Editing a nanobody against a bacterial SCP2 domain-containing protein

The starting design is a 120-residue nanobody that sets its three binding loops against a mostly helical, largely hydrophobic face of a bacterial SCP2 domain-containing protein.

Target sequence: MAYTDVKETFEKMPSVFNAEKAQGIDAAVQYFIEGAGGGNWFIELKDGNCRVEEGTHDSPKVTITMNTGIWLALVNQEMSGMQAAMSGKLKAQGDTMLAQKIPLIFPL

Starting nanobody: QVQLQESGGGLVQAGGSLRLSCAASGSISSFSGVGWYRQAPGKQRELVAHSFFGSTTNYADSVKGRFTISRDNAKNTVYLQMNSLKPEDTAVYYCNALRGFAPGGGAEYWGQGTQVTVSS

Modelled complex:
Amino acid sequence: MAYTDVKETFEKMPSVFNAEKAQGIDAAVQYFIEGAGGGNWFIELKDGNCRVEEGTHDSPKVTITMNTGIWLALVNQEMSGMQAAMSGKLKAQGDTMLAQKIPLIFPL
Amino acid sequence: QVQLQESGGGLVQAGGSLRLSCAASGSISSFSGVGWYRQAPGKQRELVAHSFFGSTTNYADSVKGRFTISRDNAKNTVYLQMNSLKPEDTAVYYCNALRGFAPGGGAEYWGQGTQVTVSS
Repeated sequence: MAYTDVKETFEKMPSVFNAEKAQGIDAAVQYFIEGAGGGNWFIELKDGNCRVEEGTHDSPKVTITMNTGIWLALVNQEMSGMQAAMSGKLKAQGDTMLAQKIPLIFPL
Repeated sequence: QVQLQESGGGLVQAGGSLRLSCAASGSISSFSGVGWYRQAPGKQRELVAHSFFGSTTNYADSVKGRFTISRDNAKNTVYLQMNSLKPEDTAVYYCNALRGFAPGGGAEYWGQGTQVTVSS
């Protein structure tokens, strides 16, 4: 069943967290989800654990910005991350290699 | 599933050049990132070069200015041009590809590796 609520997608992440894929990572990823139903969330990875919270992290290694529709399309696998990035509908600043590991760490 | 096949490795004199190729069995235009890693005997695998499509390219400090990653989407091939090779570059080189960018739908693919040996 497809997700329709951005907040729900972030709330579900800890339940699918793959600690093996997060080994050796000590960093935070910041998401800014724009538009109706959006908000700010961050994922903090530390010592093989995760913390997923609404808000803004003090020192993220990468910041990712997109609108609500793009986020839901990506999470529901209706659009590829590369399609979003090439079209200018997704912006990433910082450690983009870390950002690309998030789908492996959180297989929603 | 996507399969990655490296080629272009071999024995080369210090100061020489090699071009590694990584052929993909599927379209690489769908990958969000492609890269090269290497592993020397007794050492951990290390990043050599990584390319985020439409954005930044990252290189290990030890190879900056000497190595260049590139891709040809029409040929489904990723390249690593290695110039001014040093004995310290001796390693097995692995191709890596990543699909996905948001939670869900991610995949990581590795090639089997190609040996590069740089003689002094």

Residues are numbered sequentially along each chain, without an antibody numbering scheme. All structures and binding outcomes here are computer predictions, not measurements.

The target's Gln100 forms hydrogen bonds with the nanobody's Ser32 and Gly33 in CDR1 and His50 in CDR2. Also in CDR2, Phe53 rests on the target's Met82 and Met86. CDR3 lays Phe101, Ala102 and Pro103 against nonpolar target residues, including Leu90 and Trp71. Each round edits the best design so far, called the working design, and is compared with it.

1. Could F53L weaken the interaction with the target? Unlikely; it is predicted to strengthen it, and it enters the working design. The CDR2 phenylalanine lay on the target's Met82 and Met86, whereas leucine sits against Gly81 and Ala85. Its branched shape may suit this helical surface better.

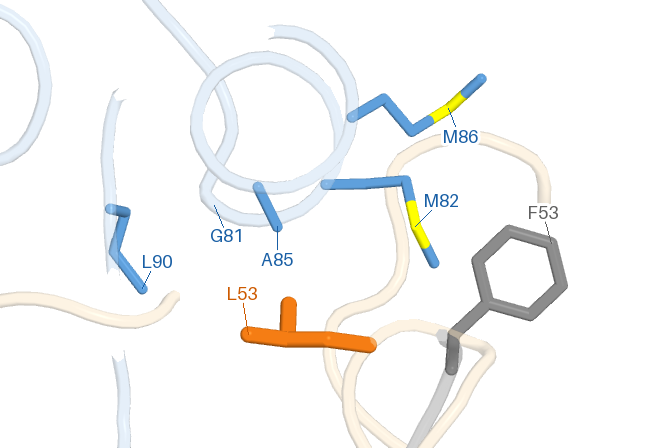
F53L, with the old side chain gray, the new one orange, and target residues including Gly81, Met82, Ala85 and Met86 blue. These views use one predicted model apiece and draw its polar contacts as dashes; only those that persist from model to model count as bonds in the text.

2. Should P103V be a priority when choosing binders to make? Yes; predicted binding rises sharply, and the edit is kept. The CDR3 proline touched the target's Met13, Trp71, Ile102, Phe106 and Leu108. Valine holds on to Trp71 and shifts to Leu74 and Val75, while the nanobody's Leu53 settles on the target's Met82 and Met86. Removing proline's ring may let the loop seat more comfortably.

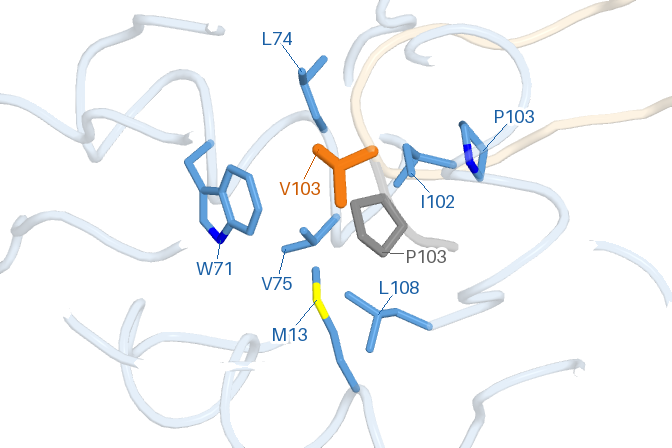
P103V among target residues including Met13, Trp71, Leu74 and Val75.

3. Will the target be bound less tightly after L53W? No, about equally tightly in the prediction, so Leu53 stays. Tryptophan covers the same target residues, Met82 and Met86, and the nanobody's Phe52 and Phe101 also reach Met82. The extra bulk fits without evident benefit.

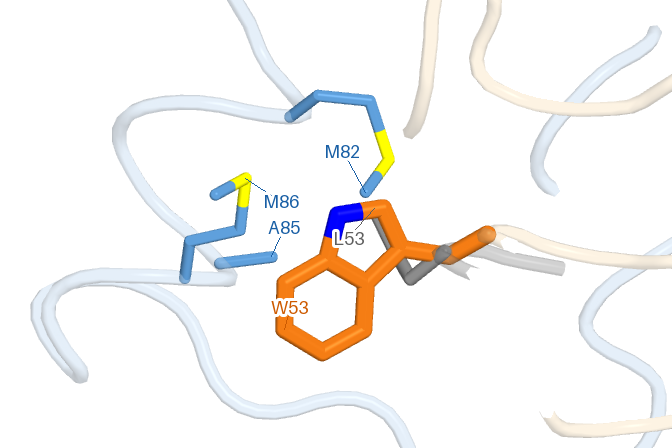
L53W beside the target's Met82, Ala85 and Met86.

4. Is binding gained or reduced with G100R? Predicted binding is greatly reduced. This CDR3 glycine only grazes the target's Gln100 and Pro103, and with arginine the nanobody cannot be placed reliably. The loop may need glycine's small size or backbone freedom.

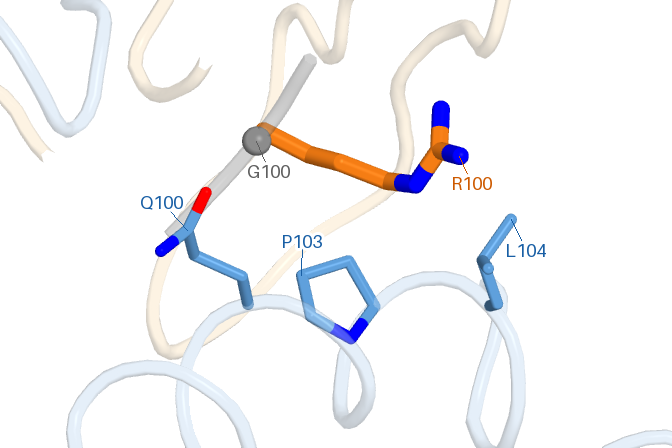
G100R with the target's Gln100, Pro103 and Leu104.

5. Does G100L make a stronger binder, a weaker one, or no difference? A much weaker one is predicted. Replacing the same lightly touching glycine with leucine again leaves no trustworthy complex. Leucine is neutral, so arginine's charge was probably not the whole problem.

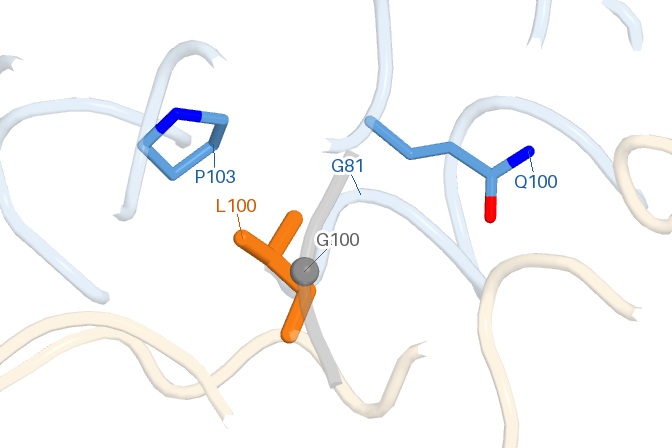
G100L with the target's Gly81, Gln100 and Pro103.

6. Could F101V weaken the interaction? Unlikely; it is expected to stay similar, and Phe101 remains. The CDR3 ring spans a target patch including Gly81, Ala85, Leu90 and Ala99, of which valine retains Gly81 and Leu90. A salt bridge from the nanobody's Glu108 to the target's Lys21 also goes. The contacts don't explain why these losses cost so little.

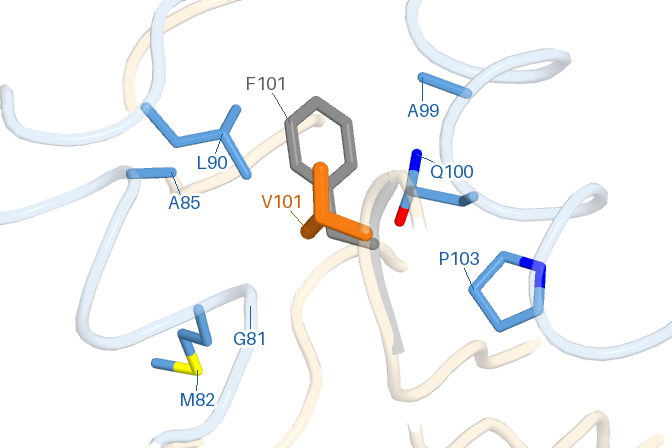
F101V against target residues including Gly81, Ala85, Leu90 and Ala99.

7. Does G104P deserve priority? No; computed binding falls steeply. The CDR3 glycine skims the target's Leu74, Val75 and Pro103, while proline presses on Met13, Trp71, Phe106 and Leu108. However, the nanobody's Ser32 and Gly33 lose their hydrogen bonds to the target's Gln100. A stiffer loop may gain local packing at the expense of the fit elsewhere.

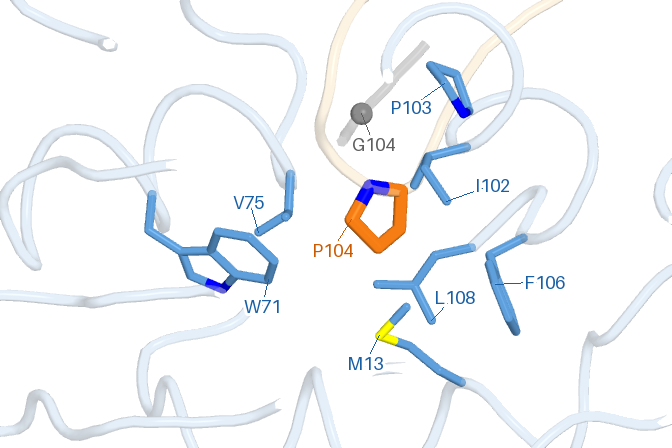
G104P among target residues including Met13, Trp71, Phe106 and Leu108.

8. Will the target be held less tightly after S30T, F52L and G104L? Yes, far less tightly by prediction, with no dependable placement. In the working design, CDR2's Phe52 lies on the target's Thr96 and Gln100, while the nanobody's Ser30 and Gly104 make only glancing contact. Losing either the ring or the glycine could matter, but this round cannot separate the edits.

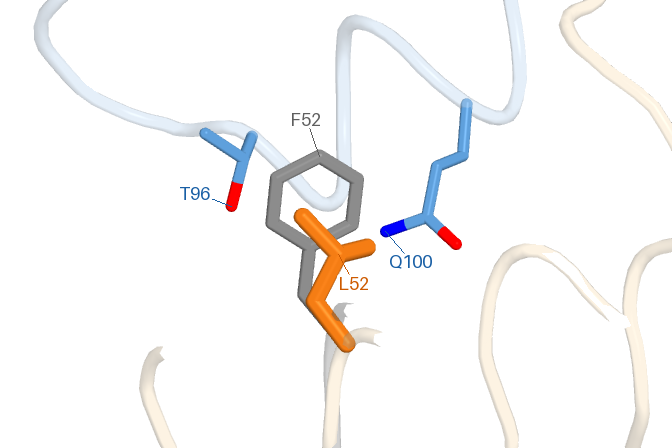
F52L, laid onto the earlier design's pose, with the target's Thr96 and Gln100.

9. Is binding gained or reduced with H50Y, G104R and A107V? It is predicted to drop heavily, and no convincing complex emerges. The edits replace a histidine that hydrogen-bonds to the target's Gln100, the flexible CDR3 glycine, and an alanine at the edge of the target's Leu104. The glycine is a recurring suspect, though any of them could contribute.

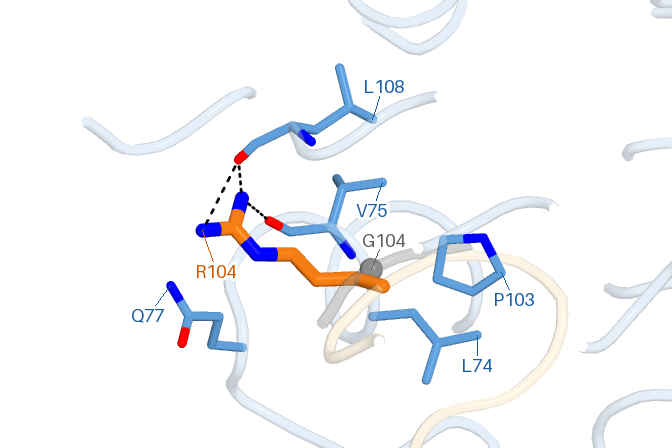
G104R near target residues including Leu74, Val75 and Gln77.

10. Where does S32T belong: stronger, weaker or unchanged? Essentially unchanged in the prediction, so Ser32 stays. The CDR1 serine touches the target's Met82 and hydrogen-bonds to Gln100, whereas threonine simply leans on Gln100. Packing from the added methyl group may offset the lost bond.

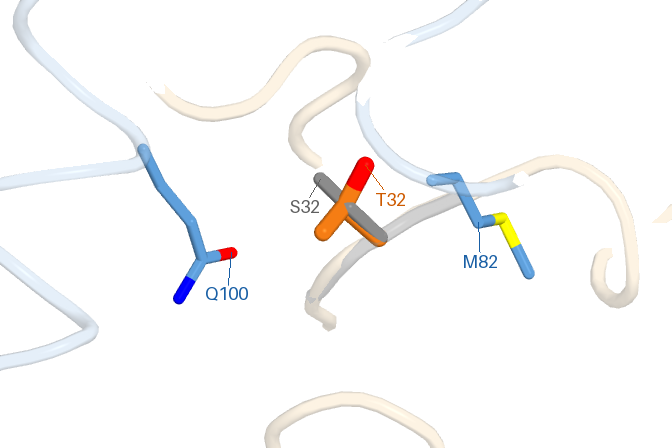
S32T with the target's Met82 and Gln100.

11. Could S32I, G100I and V103I weaken the interaction? Yes, a severe loss is predicted, with the binding position uncertain. The edits remove a hydroxyl that bonds to the target's Gln100, enlarge the valine against its Trp71, and replace the nanobody's Gly100. Rounds 4 and 5 suggest that losing this glycine could be enough.

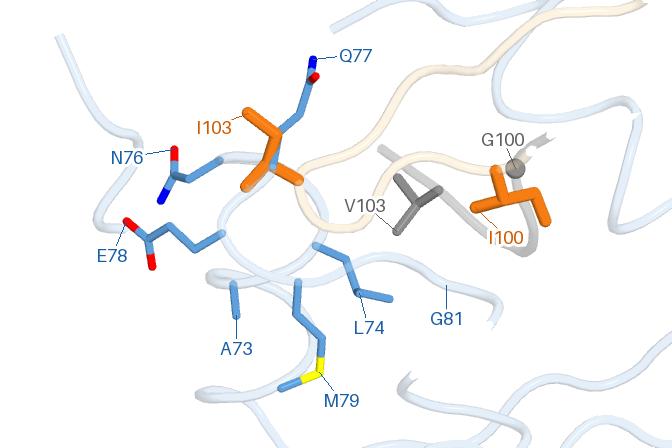
V103I and G100I, laid onto the earlier design's pose, with target residues including Leu74, Gln77 and Gly81.

12. Is G105V worth prioritizing? Not particularly; modelled binding holds level, and the edit is not kept. The CDR3 glycine brushes the target's Leu74, Gln77 and Pro103, and valine makes fuller contact with Gln77. This glycine, at least, appears replaceable.

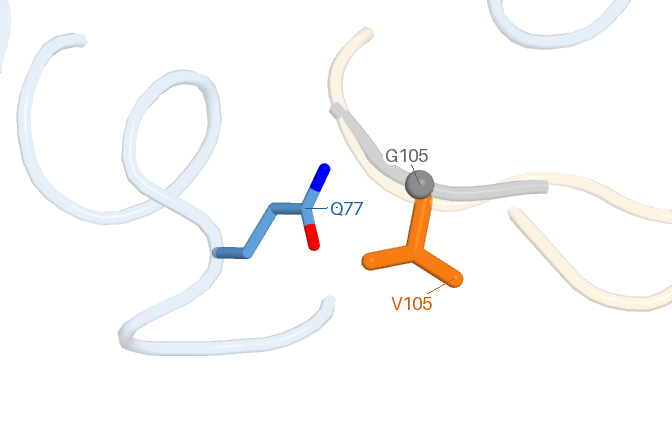
G105V beside the target's Gln77.

13. Will the target be bound less tightly after G104L alone? Yes, much less tightly, the prediction says. The nanobody adopts a different pose, with leucine on the target's Ser80 instead of near Leu74, Val75 and Pro103. The original arrangement probably cannot accommodate it, which could also account for round 8.

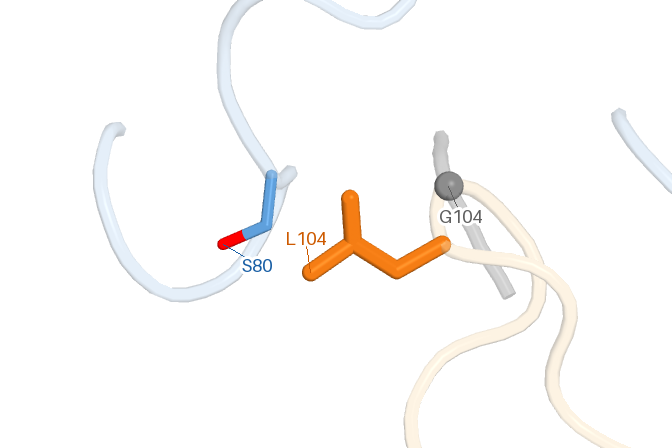
G104L with the target's Ser80, the old binder laid onto the new pose.

14. Do G33A, L53V and G100Y add to binding or reduce it? They greatly reduce predicted binding, leaving no reliable structure. Beforehand, the nanobody's Gly33 backbone bonds to the target's Gln100, and Leu53 covers the target's methionines 82 and 86. Either contact could suffer, but replacing the nanobody's Gly100 is already a plausible cause.

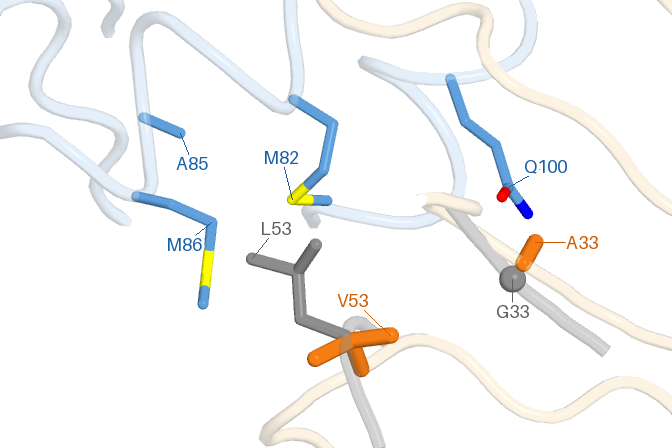
L53V and G33A with the target's Met82, Ala85, Met86 and Gln100.

15. Is the G104W variant stronger, weaker or the same? Far weaker, as computed. Putting the largest side chain where glycine scarcely met the target yields no credible pose. Together with proline and leucine, this suggests that the position needs glycine's compactness or flexibility.

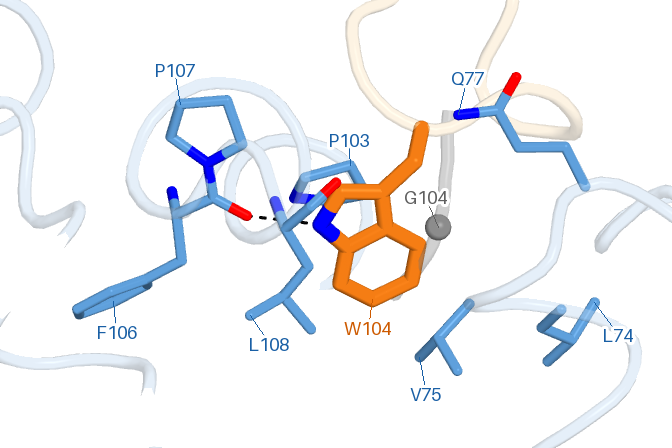
G104W among target residues including Leu74, Val75, Pro103 and Phe106.

16. Could H50W, F101L and G105A weaken the interaction? Unlikely; they are predicted to strengthen it, and all join the working design. Tryptophan preserves histidine's contact with the target's Met97 and hydrogen bond to Gln100, and adds packing against Gln100. Leucine covers less of the target than phenylalanine, keeping Gly81, Ala99 and Gln100, and alanine meets Gln77. The nanobody's Gly33 hydrogen bond is lost, as is its Glu108 salt bridge to the target's Lys101. A broader ring that still hydrogen-bonds may help, but no single edit can take the credit.

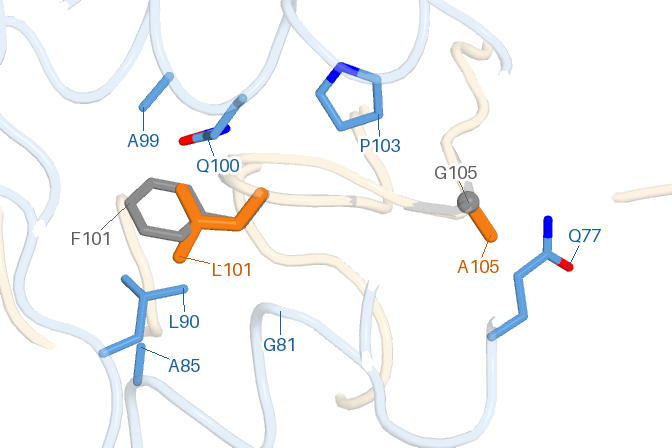
F101L and G105A with target residues including Gln77, Gly81, Ala99 and Gln100.

17. Should a variant with W50H, L53F and V103P move up the queue? No; predicted binding falls a long way. These starting residues resume their earlier contacts, with proline leaving the target's Leu74 and Val75. Meanwhile, the nanobody's Ala102 loses its backbone hydrogen bonds to the target's Tyr31 and Ala99 and its contact with Ile64. Proline may be unseating CDR3, in keeping with round 2, though it is not tested alone here.

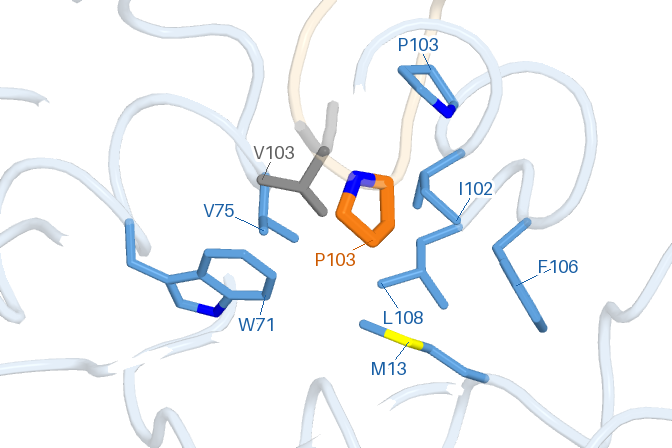
V103P among target residues including Met13, Trp71, Ile102 and Phe106.

18. Will the grip loosen after W50H, L101I and A102G? Yes, it is predicted to. Histidine gives up tryptophan's packing on the target's Gln100, and glycine keeps alanine's backbone bonds but no longer reaches the target's Ile64. Isoleucine adds contact with the target's Leu90. The lost packing may outweigh that gain, although the edits' shares are unknown.

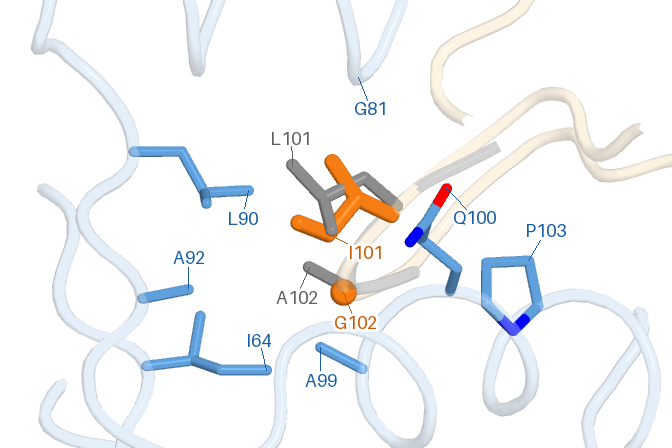
L101I and A102G with target residues including Ile64, Leu90, Ala99 and Gln100.

19. Is binding gained or reduced with L53F alone? Reduced, according to the prediction, so Leu53 stays. Phenylalanine keeps the target's Met82 and Met86 and even adds Ala85. The outcome agrees with round 1, but the contacts don't explain it, and neither does size, since tryptophan was tolerated.

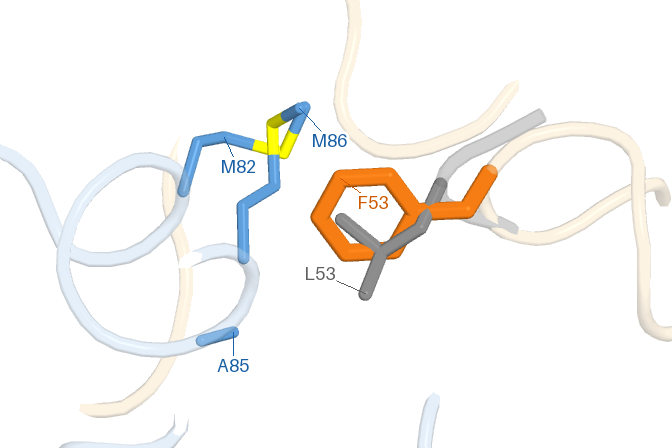
L53F beside the target's Met82, Ala85 and Met86.

The best design overall comes from round 16 and carries H50W, F53L, F101L, P103V and G105A. It is predicted to bind far better than the start, with a confidently modelled interface.

Final nanobody: QVQLQESGGGLVQAGGSLRLSCAASGSISSFSGVGWYRQAPGKQRELVAWSFLGSTTNYADSVKGRFTISRDNAKNTVYLQMNSLKPEDTAVYYCNALRGLAVGAGAEYWGQGTQVTVSS

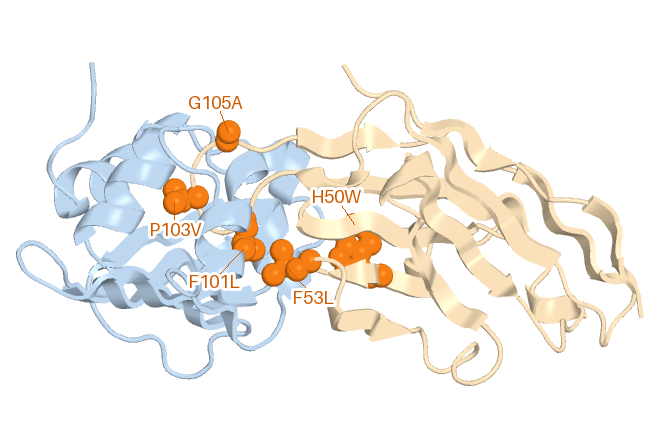
The final complex, with the target pale blue, the nanobody pale orange, and side chains that differ from the start as orange spheres.

For this target, the predictions favor compact hydrophobic side chains in CDR3. The clearest gain is valine at 103, against the target's Trp71, Leu74 and Val75. Next to it, the nanobody's Ala102 touches the target's Ile64 and bonds through its backbone to Tyr31 and Ala99. Position 101 works with a nonpolar side chain that need not be aromatic, and 105 accepts alanine or valine.

In CDR2, the predictions favor leucine over phenylalanine at 53, facing the target's Met82 and Met86, with tryptophan about as good as leucine. Tryptophan at 50, tested only alongside other edits, offers both packing and a hydrogen bond to the target's Gln100, which the nanobody's Ser32, Phe52 and Leu98 also surround.

The changes to avoid are proline at 103 and replacement of the nanobody's Gly100 or Gly104. Those glycines hardly touch the target, yet every variant that lacks either is predicted to bind far worse.